# Side-chain changes in a minibinder against a putative dioxygenase

The target is a putative dioxygenase.

Target sequence: MFSHVTVGVSDLARAGRFYDALLQPLGLRQRQTQPDGGPPSLCWVRAGTSLPRFFAYMPFNGRPPSPGNGAMVAFLAETSEQVDQAHAAGLAAGGSDEGAPGPRERYGPGYYGAYLRDPDGNKLHVVHRSGPAAAG

Starting binder: HHHSSSSAGGAGGTPAERRARMRRARQILKIAYRASKRRIARYRRESKARVRRGMSPRAARRRLRREIREEHRQFRQIVVMVLAAALA

In silico complex, binder last:
């Protein structure tokens, strides 16, 4: 469905530490990016795959990133334990809490999720779907 | 040891900064602890349901003990990671 998703960050080393910590429990690993003359970036992908990709990049105009109101990237977890691990790891690596891990009854049985922001304010979701929530 | 390259005053920061990092670590661990408690409570409910559905009580207790042991191990990993980040 997606080739890639990109978020803007203001400090690539800081973003690298944050997303390495957040995404490692989910089985994502940093992938080397090829120089292309554009803004510096970092890329994550599921180990052993090439797509889809998640990028963090420095905005071209040199200004601080402006997280979109209502924009959110949701990462899929294989277990609810991975949701807890990713949320704690992201907070420890400089993120901020936007919703503790737990069932999200509004979305029905089998939906277990957590919310956080990266150090630049990009809103993130980590979710495990089981039973009815995984149907499809 | 040899990977710490901070200046003489940089490792761990000022006393105030260290206290702030420890306060934040405690907040993070409180969140993780509550999630862990909820999962253990779910395991206990599921264990009772298995007995009601006909699993032997001995088998249900063995499975529950394994699930709780695994949960404690995962929570310990979170504690180690969070404290390591706070003390860096």
């Amino acid at each position: 469905m997606f080739s890639h998703v990109t978020v803007g960050v203001s400090d690539l080393a800081r973003a690298g530490r944050f997303y390495d910590a957040l995404l490692q429990p989910l089985g994502l690993r940093q992938r080397q990016t090829q120089p292309d003359g554009g803004p510096p970036s970092l890329c994550w992908v599921r180990a052993g795959t090439s797509l889809p990709r998640f990028f963090a990049y420095m905005p071209f105009n040199g200004r601080p990133p402006s997280p979109g109101n209502g924009a959110m990237v949701a990462f899929l977890a294989e277990t609810s334990e991975q949701v807890d691990q990713a949320h704690a790891a992201g907070l420890a690596a400089g993120g901020s809490d936007e919703g503790a891990p737990g069932p999200r009854e509004r979305y029905g049985p089998g939906y277990y999720g957590a919310y956080l922001r990266d150090p630049d304010g990009n809103k993130l979701h980590v979710v495990h779907r089981s039973g009815p929530a995984a149907a499809g | 040891h040899h990977h710490s390259s901070s200046s003489a005053g940089g490792a761990g920061g000022t006393p105030a900064e260290r206290r702030a990092r420890m306060r934040r670590a405690r907040q993070i661990l409180k969140i993780a602890y509550r999630a862990s408690k909820r999962r253990i409570a779910r395991y206990r409910r599921e264990s009772k349901a298995r007995v009601r559905r006909g699993m032997s009580p001995r088998a249900a207790r063995r499975r529950l003990r394994r699930e709780i042991r695994e949960e404690h191990r995962q929570f310990r990993q979170i504690v180690v990671m969070v404290l390591a980040a706070a003390l860096a």

None of these binders has been made or tested, so every structure and binding effect is a computed prediction.

## Y33F + Q74S

What happens when binder Tyr33 (helix 1), which has no stable target contact, becomes phenylalanine, and Gln74 (helix 2), resting against target Glu81, becomes serine?

Predicted affinity is essentially unchanged, so the starting binder remains the incumbent, the best design so far and the base for the next. Ser74 still touches Glu81, and both it and binder Gln77 hydrogen-bond to target Gln85.

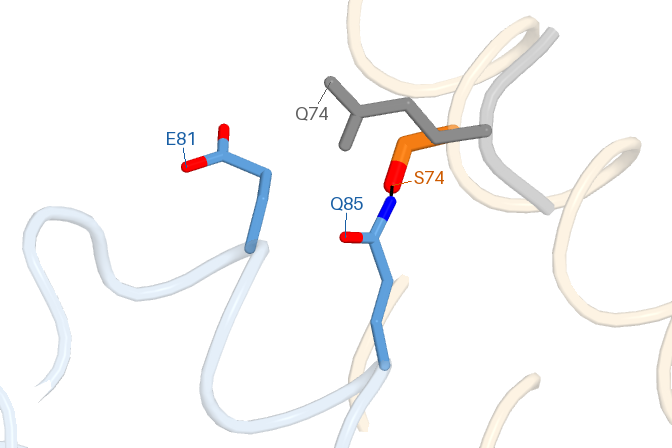
Q74S with target Glu81 and Gln85, showing the old side chain in gray, the new in orange and target residues in blue. Each close-up shows one of several predicted models, with close polar atoms joined by dashes; the text goes by what most predictions agree on, which may be fewer bonds.

## R24M + R39A

On binder helix 1, Arg24 hydrogen-bonds to the backbone of target Leu91 and Gly95. Arg39 forms salt bridges with target Glu81 and Asp84 and hydrogen bonds with Ser80 and Tyr112. How do methionine and alanine compare?

The design ranks far lower, with no reliable placement on the target. Neither side chain can supply those polar bonds, a likely cause, though their effects cannot be separated.

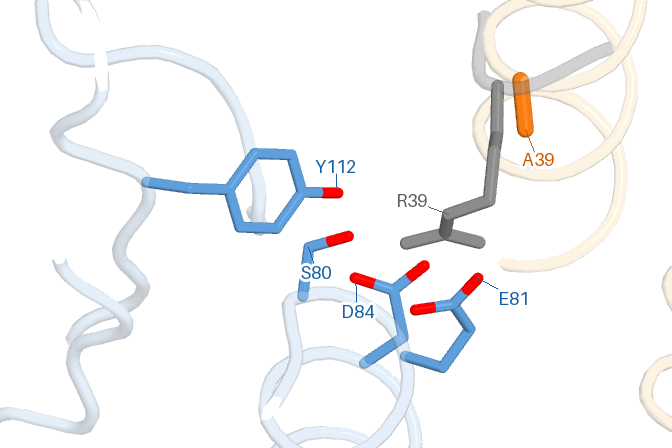
R39A overlaid on the earlier pose, with target Ser80, Glu81, Asp84 and Tyr112.

## I28L + R39Y

What if binder Ile28 (helix 1), nestled against target Ala88, Leu91 and Ala92, becomes leucine while the salt-bridging Arg39 becomes tyrosine?

Predicted affinity falls sharply, and the binding arrangement is uncertain. Losing the positive charge beside two target acids may be responsible, but leucine's different branching could also matter.

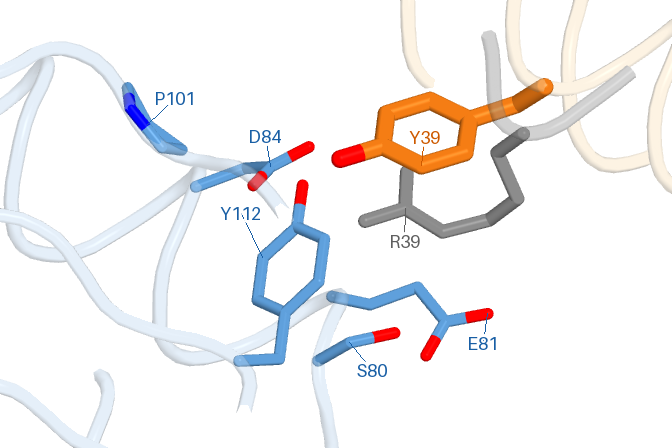
R39Y overlaid on the earlier pose, near target Glu81, Asp84 and Tyr112.

## M81W

Binder Met81 (helix 2) lies against Ala88 and Ala89 on a target helix. How does tryptophan fare here?

It scores far below the incumbent, leaving no trustworthy model of the complex. A rigid double ring probably cannot fit where flexible methionine does.

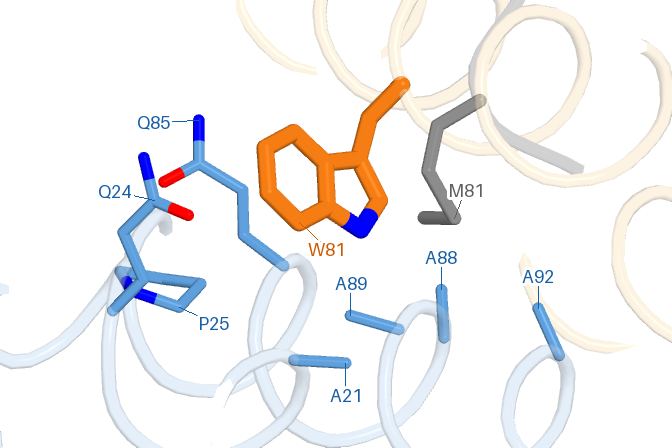
M81W with target residues including Gln85, Ala88, Ala89 and Ala92.

## Q74Y

What does tyrosine do in place of binder Gln74, which leans on target Glu81?

The modelled interaction gets much weaker, and the binder's position is unresolved. The space beside the target helix may be too tight for an aromatic ring.

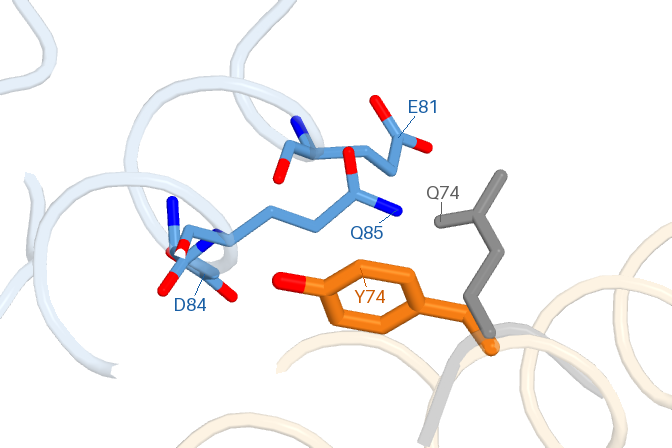
Q74Y overlaid on the earlier pose, with target Glu81, Asp84 and Gln85.

## I31F + V82L

Binder Ile31 (helix 1) contacts Ala100 in a target loop, and binder Val82 (helix 2) grazes target Ala88 and Ala92. What comes of enlarging them to phenylalanine and leucine?

Predicted affinity falls steeply, and no convincing complex emerges. Added bulk at either site could hold the helices away from the target.

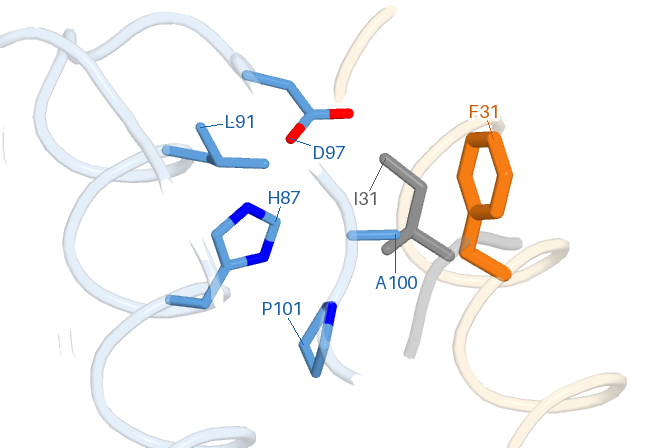
I31F overlaid on the earlier pose, near target Leu91, Asp97 and Ala100.

## E70R + E71S

On binder helix 2, Glu70 has no lasting target contact, while Glu71 sits near the likewise negative target Glu81. What follows when they become arginine and serine?

The design ranks far higher and becomes the incumbent. Arg70 lies against target Glu81 in a salt bridge, and Ser71 hydrogen-bonds to the same acid. Replacing repulsion with attraction is the likely reason, though neither change is tried alone.

Elsewhere, binder Ala35, Gln74 and Ile78 gain contacts with target Pro101, Gln85 and Ala88, respectively. Binder Arg39 loses its hydrogen bond to target Tyr112.

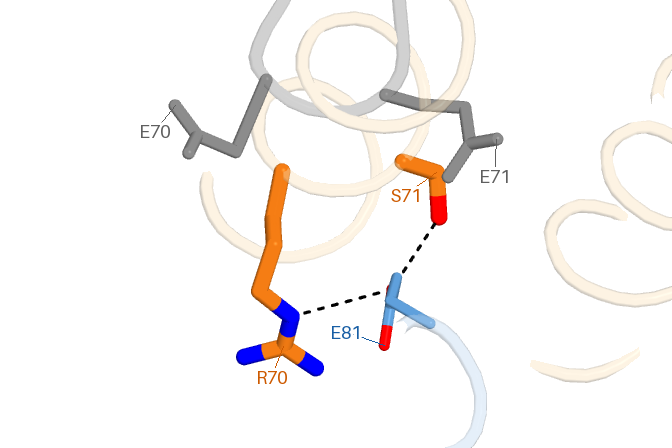
E70R + E71S with target Glu81.

## R39F + R70K

Binder Arg39 and Arg70 now both pair with target Glu81, and Arg39 also with Asp84. How do phenylalanine at 39 and lysine at 70 perform?

They score far below the incumbent, without a dependable binding position. Lysine keeps its charge, so suspicion falls mainly on phenylalanine facing two acids, although both changes may contribute.

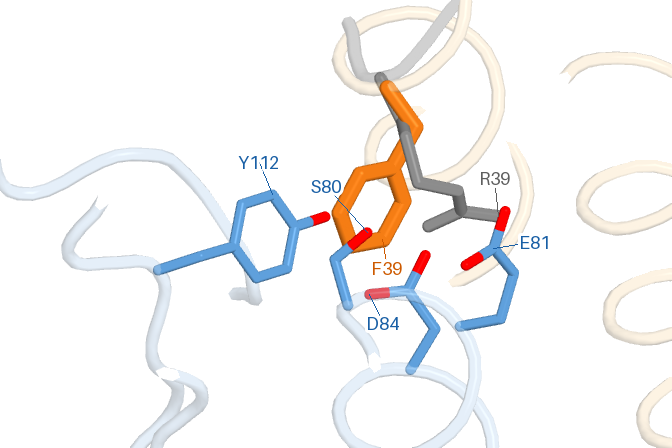
R39F overlaid on the earlier pose, with target Ser80, Glu81, Asp84 and Tyr112.

## S36V + Q77V

Binder Ser36 (helix 1) only brushes target Asp84, as binder Gln77 (helix 2) does target Gln85. What if both become valine?

The modelled interaction gets far weaker. Neither valine holds a target contact and the binder shifts, separating its Ile31 from target Ala100 and breaking its Gln74 hydrogen bond to target Gln85. Branched, nonpolar side chains may suit these polar surroundings poorly, and valine also tends to destabilize helices.

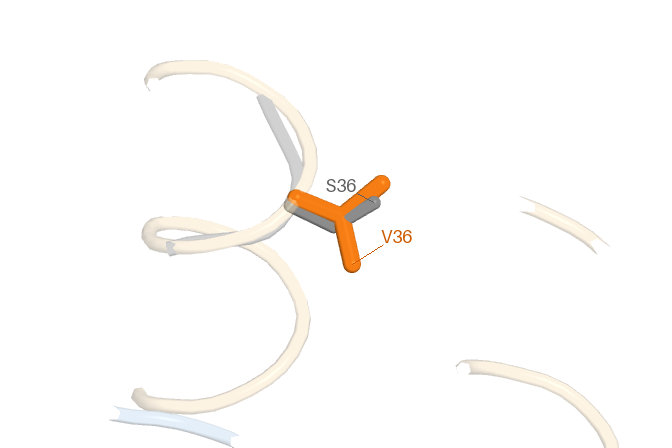
S36V, with the old binder overlaid on the new pose.

## Y43E + E67H

Binder Tyr43 (helix 1) hydrogen-bonds to target Glu81, which binder Glu67 (helix 2) just reaches. What is the effect of glutamate at 43 and histidine at 67?

The ranking hardly moves, and the incumbent stays. Glu43 makes no stable contact, His67 only skims Glu81, and neighboring contacts rearrange. The Tyr43 bond may be dispensable, or the changes may offset each other.

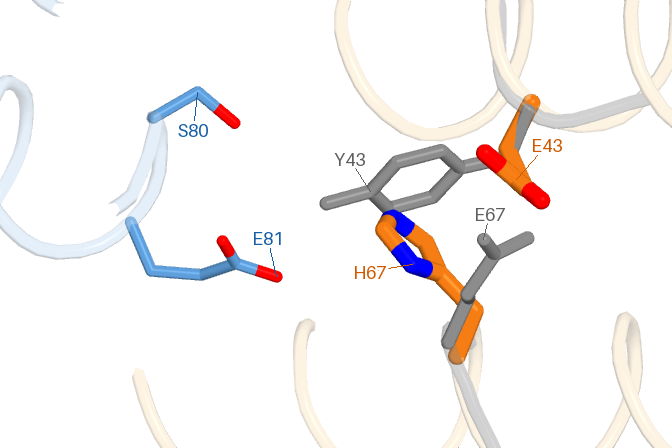
Y43E + E67H with target Ser80 and Glu81.

## R24V

How does valine compare with binder Arg24, which hydrogen-bonds to the target backbone at Leu91 and Gly95?

Predicted affinity falls. Val24 makes no lasting target contact, presumably because its side chain is short and has no hydrogen-bond donor.

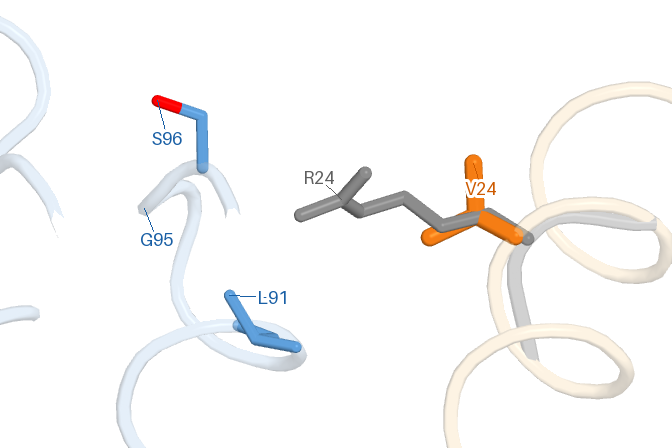
R24V with target Leu91, Gly95 and Ser96.

## R39Q + Y43F

Binder Arg39 bridges target Glu81 and Asp84, and binder Tyr43 hydrogen-bonds to Glu81. What happens with glutamine and phenylalanine in their places?

This design ranks lower. The binder sits differently, with Gln39 touching target Glu81 and hydrogen-bonding to Gln85, while Phe43 has no stable partner. The missing charge, perhaps with the missing hydroxyl, seems to help set the orientation.

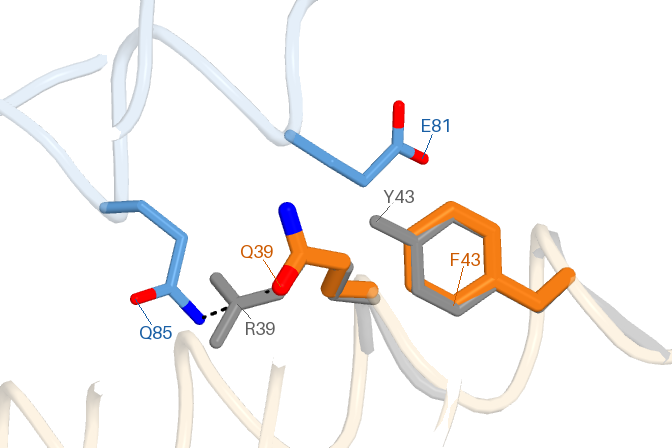
R39Q + Y43F with target Glu81 and Gln85, the old binder overlaid on the new pose.

## R24S + R70K

What if serine replaces binder Arg24, bonded to the backbone of target Leu91 and Gly95, and lysine replaces binder Arg70, paired with target Glu81?

The modelled interaction gets weaker. Ser24 loses the backbone bonds, and Lys70 touches Glu81 without a salt bridge. Given R24V, the loss at 24 could suffice, leaving lysine's share uncertain.

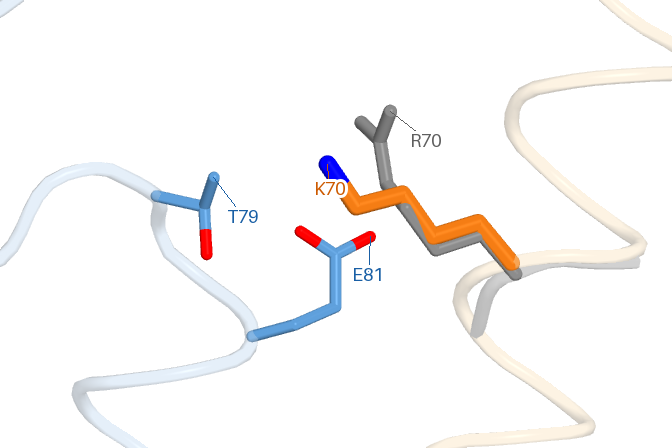
R70K with target Thr79 and Glu81.

## Q74S

Binder Gln74 now rests on target Glu81 and hydrogen-bonds to target Gln85. What does serine do as the only change?

Predicted affinity rises, making this the incumbent. Ser74 keeps both contacts and binder Gln77 gains a hydrogen bond to Gln85, although binder Ser71 loses its bond to Glu81.

A small side chain may ease the fit, consistent with tyrosine's poor result. The neutral outcome of Y33F + Q74S could reflect either Phe33 or the glutamates then at binder positions 70 and 71.

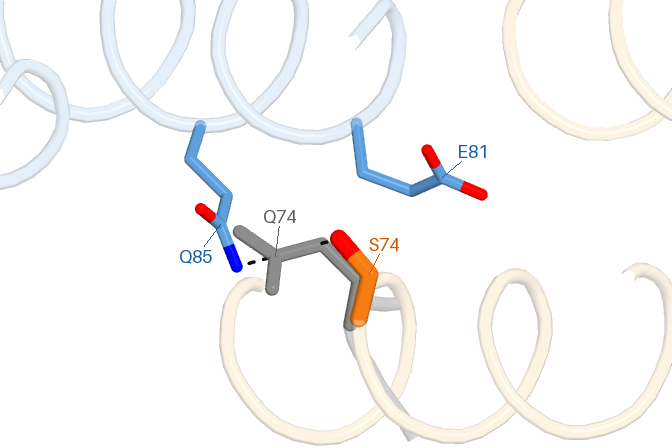
Q74S with target Glu81 and Gln85.

## R24H + R42M

On binder helix 1, Arg24 bonds to the backbone of target Leu91 and Gly95, and Arg42 lies against target Gly110. How do histidine and methionine fare?

The design scores above the incumbent and replaces it. His24 retains the Leu91 backbone bond, while Met42 settles against target Pro103 and Tyr112. Methionine's nonpolar fit with those rings plausibly explains the gain, but neither change is isolated.

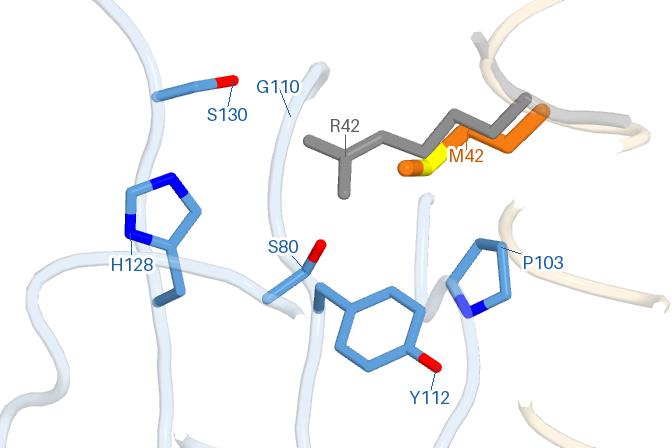
R42M with target residues including Pro103, Gly110 and Tyr112.

## R39N + R70I

Binder Arg39 pairs with target Glu81 and Asp84, touches Ser80 and again hydrogen-bonds to Tyr112. Binder Arg70 also pairs with Glu81. What results from asparagine at 39 and isoleucine at 70?

Predicted affinity falls. The binder shifts, with Asn39 hydrogen-bonding to target Tyr112 and the Pro101 backbone, and Ile70 merely touching Glu81. Binder Arg73 forms a new salt bridge with Glu81, apparently too little to replace those lost.

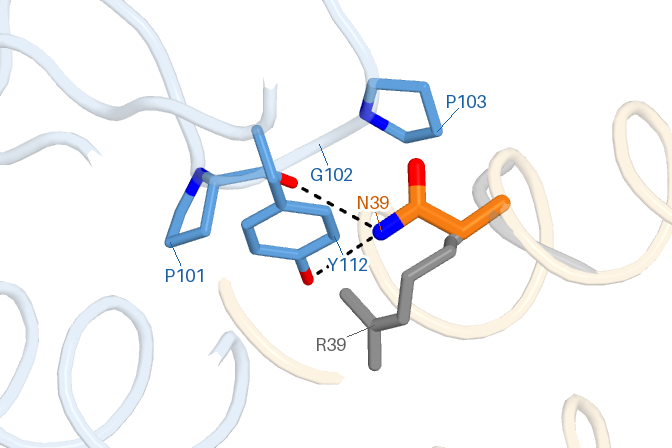
R39N near target Pro101, Pro103 and Tyr112, the old binder overlaid on the new pose.

## What the predictions favor

The best design carries R24H + R42M + E70R + E71S + Q74S. It ranks far higher than the start, and its interface is confidently predicted.

Final binder: HHHSSSSAGGAGGTPAERRARMRHARQILKIAYRASKRRIAMYRRESKARVRRGMSPRAARRRLRREIRRSHRSFRQIVVMVLAAALA

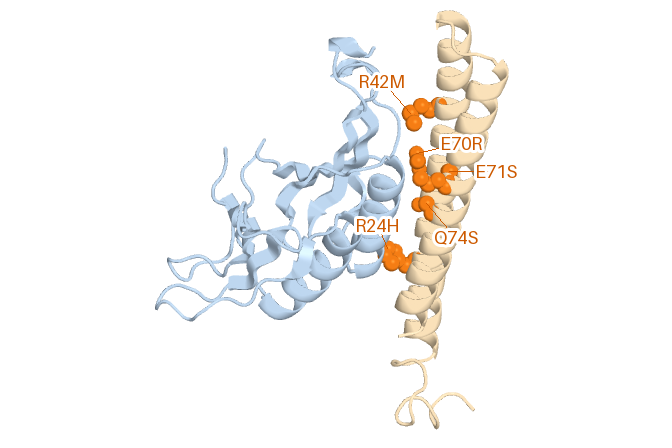
The final complex, with the target pale blue, the binder pale orange and side chains that differ from the start as orange spheres.

The predictions favor positive charge facing target Glu81 and Asp84, supplied by arginines at binder positions 39 and 70, with a neutral residue at 71. Every design replacing Arg39 ranks lower, although each includes a second change.

Around this charged center, they favor nonpolar side chains of moderate size. Binder Ile28, Ile78 and Met81 cover the target helix around Ala88, while binder Ala35 and Met42 meet target Pro101 and Pro103. Hydrogen bonds complete the interface: histidine or arginine at binder position 24 and Arg38 reach the target backbone, and a small Ser74 joins Gln77 in engaging target Gln85.

The predictions disfavor aromatic bulk at binder positions 74 and 81, short side chains at 24, and probably an acid at 71. Paired changes also suggest caution about enlarging 31 and 82 or placing valine at 36 and 77.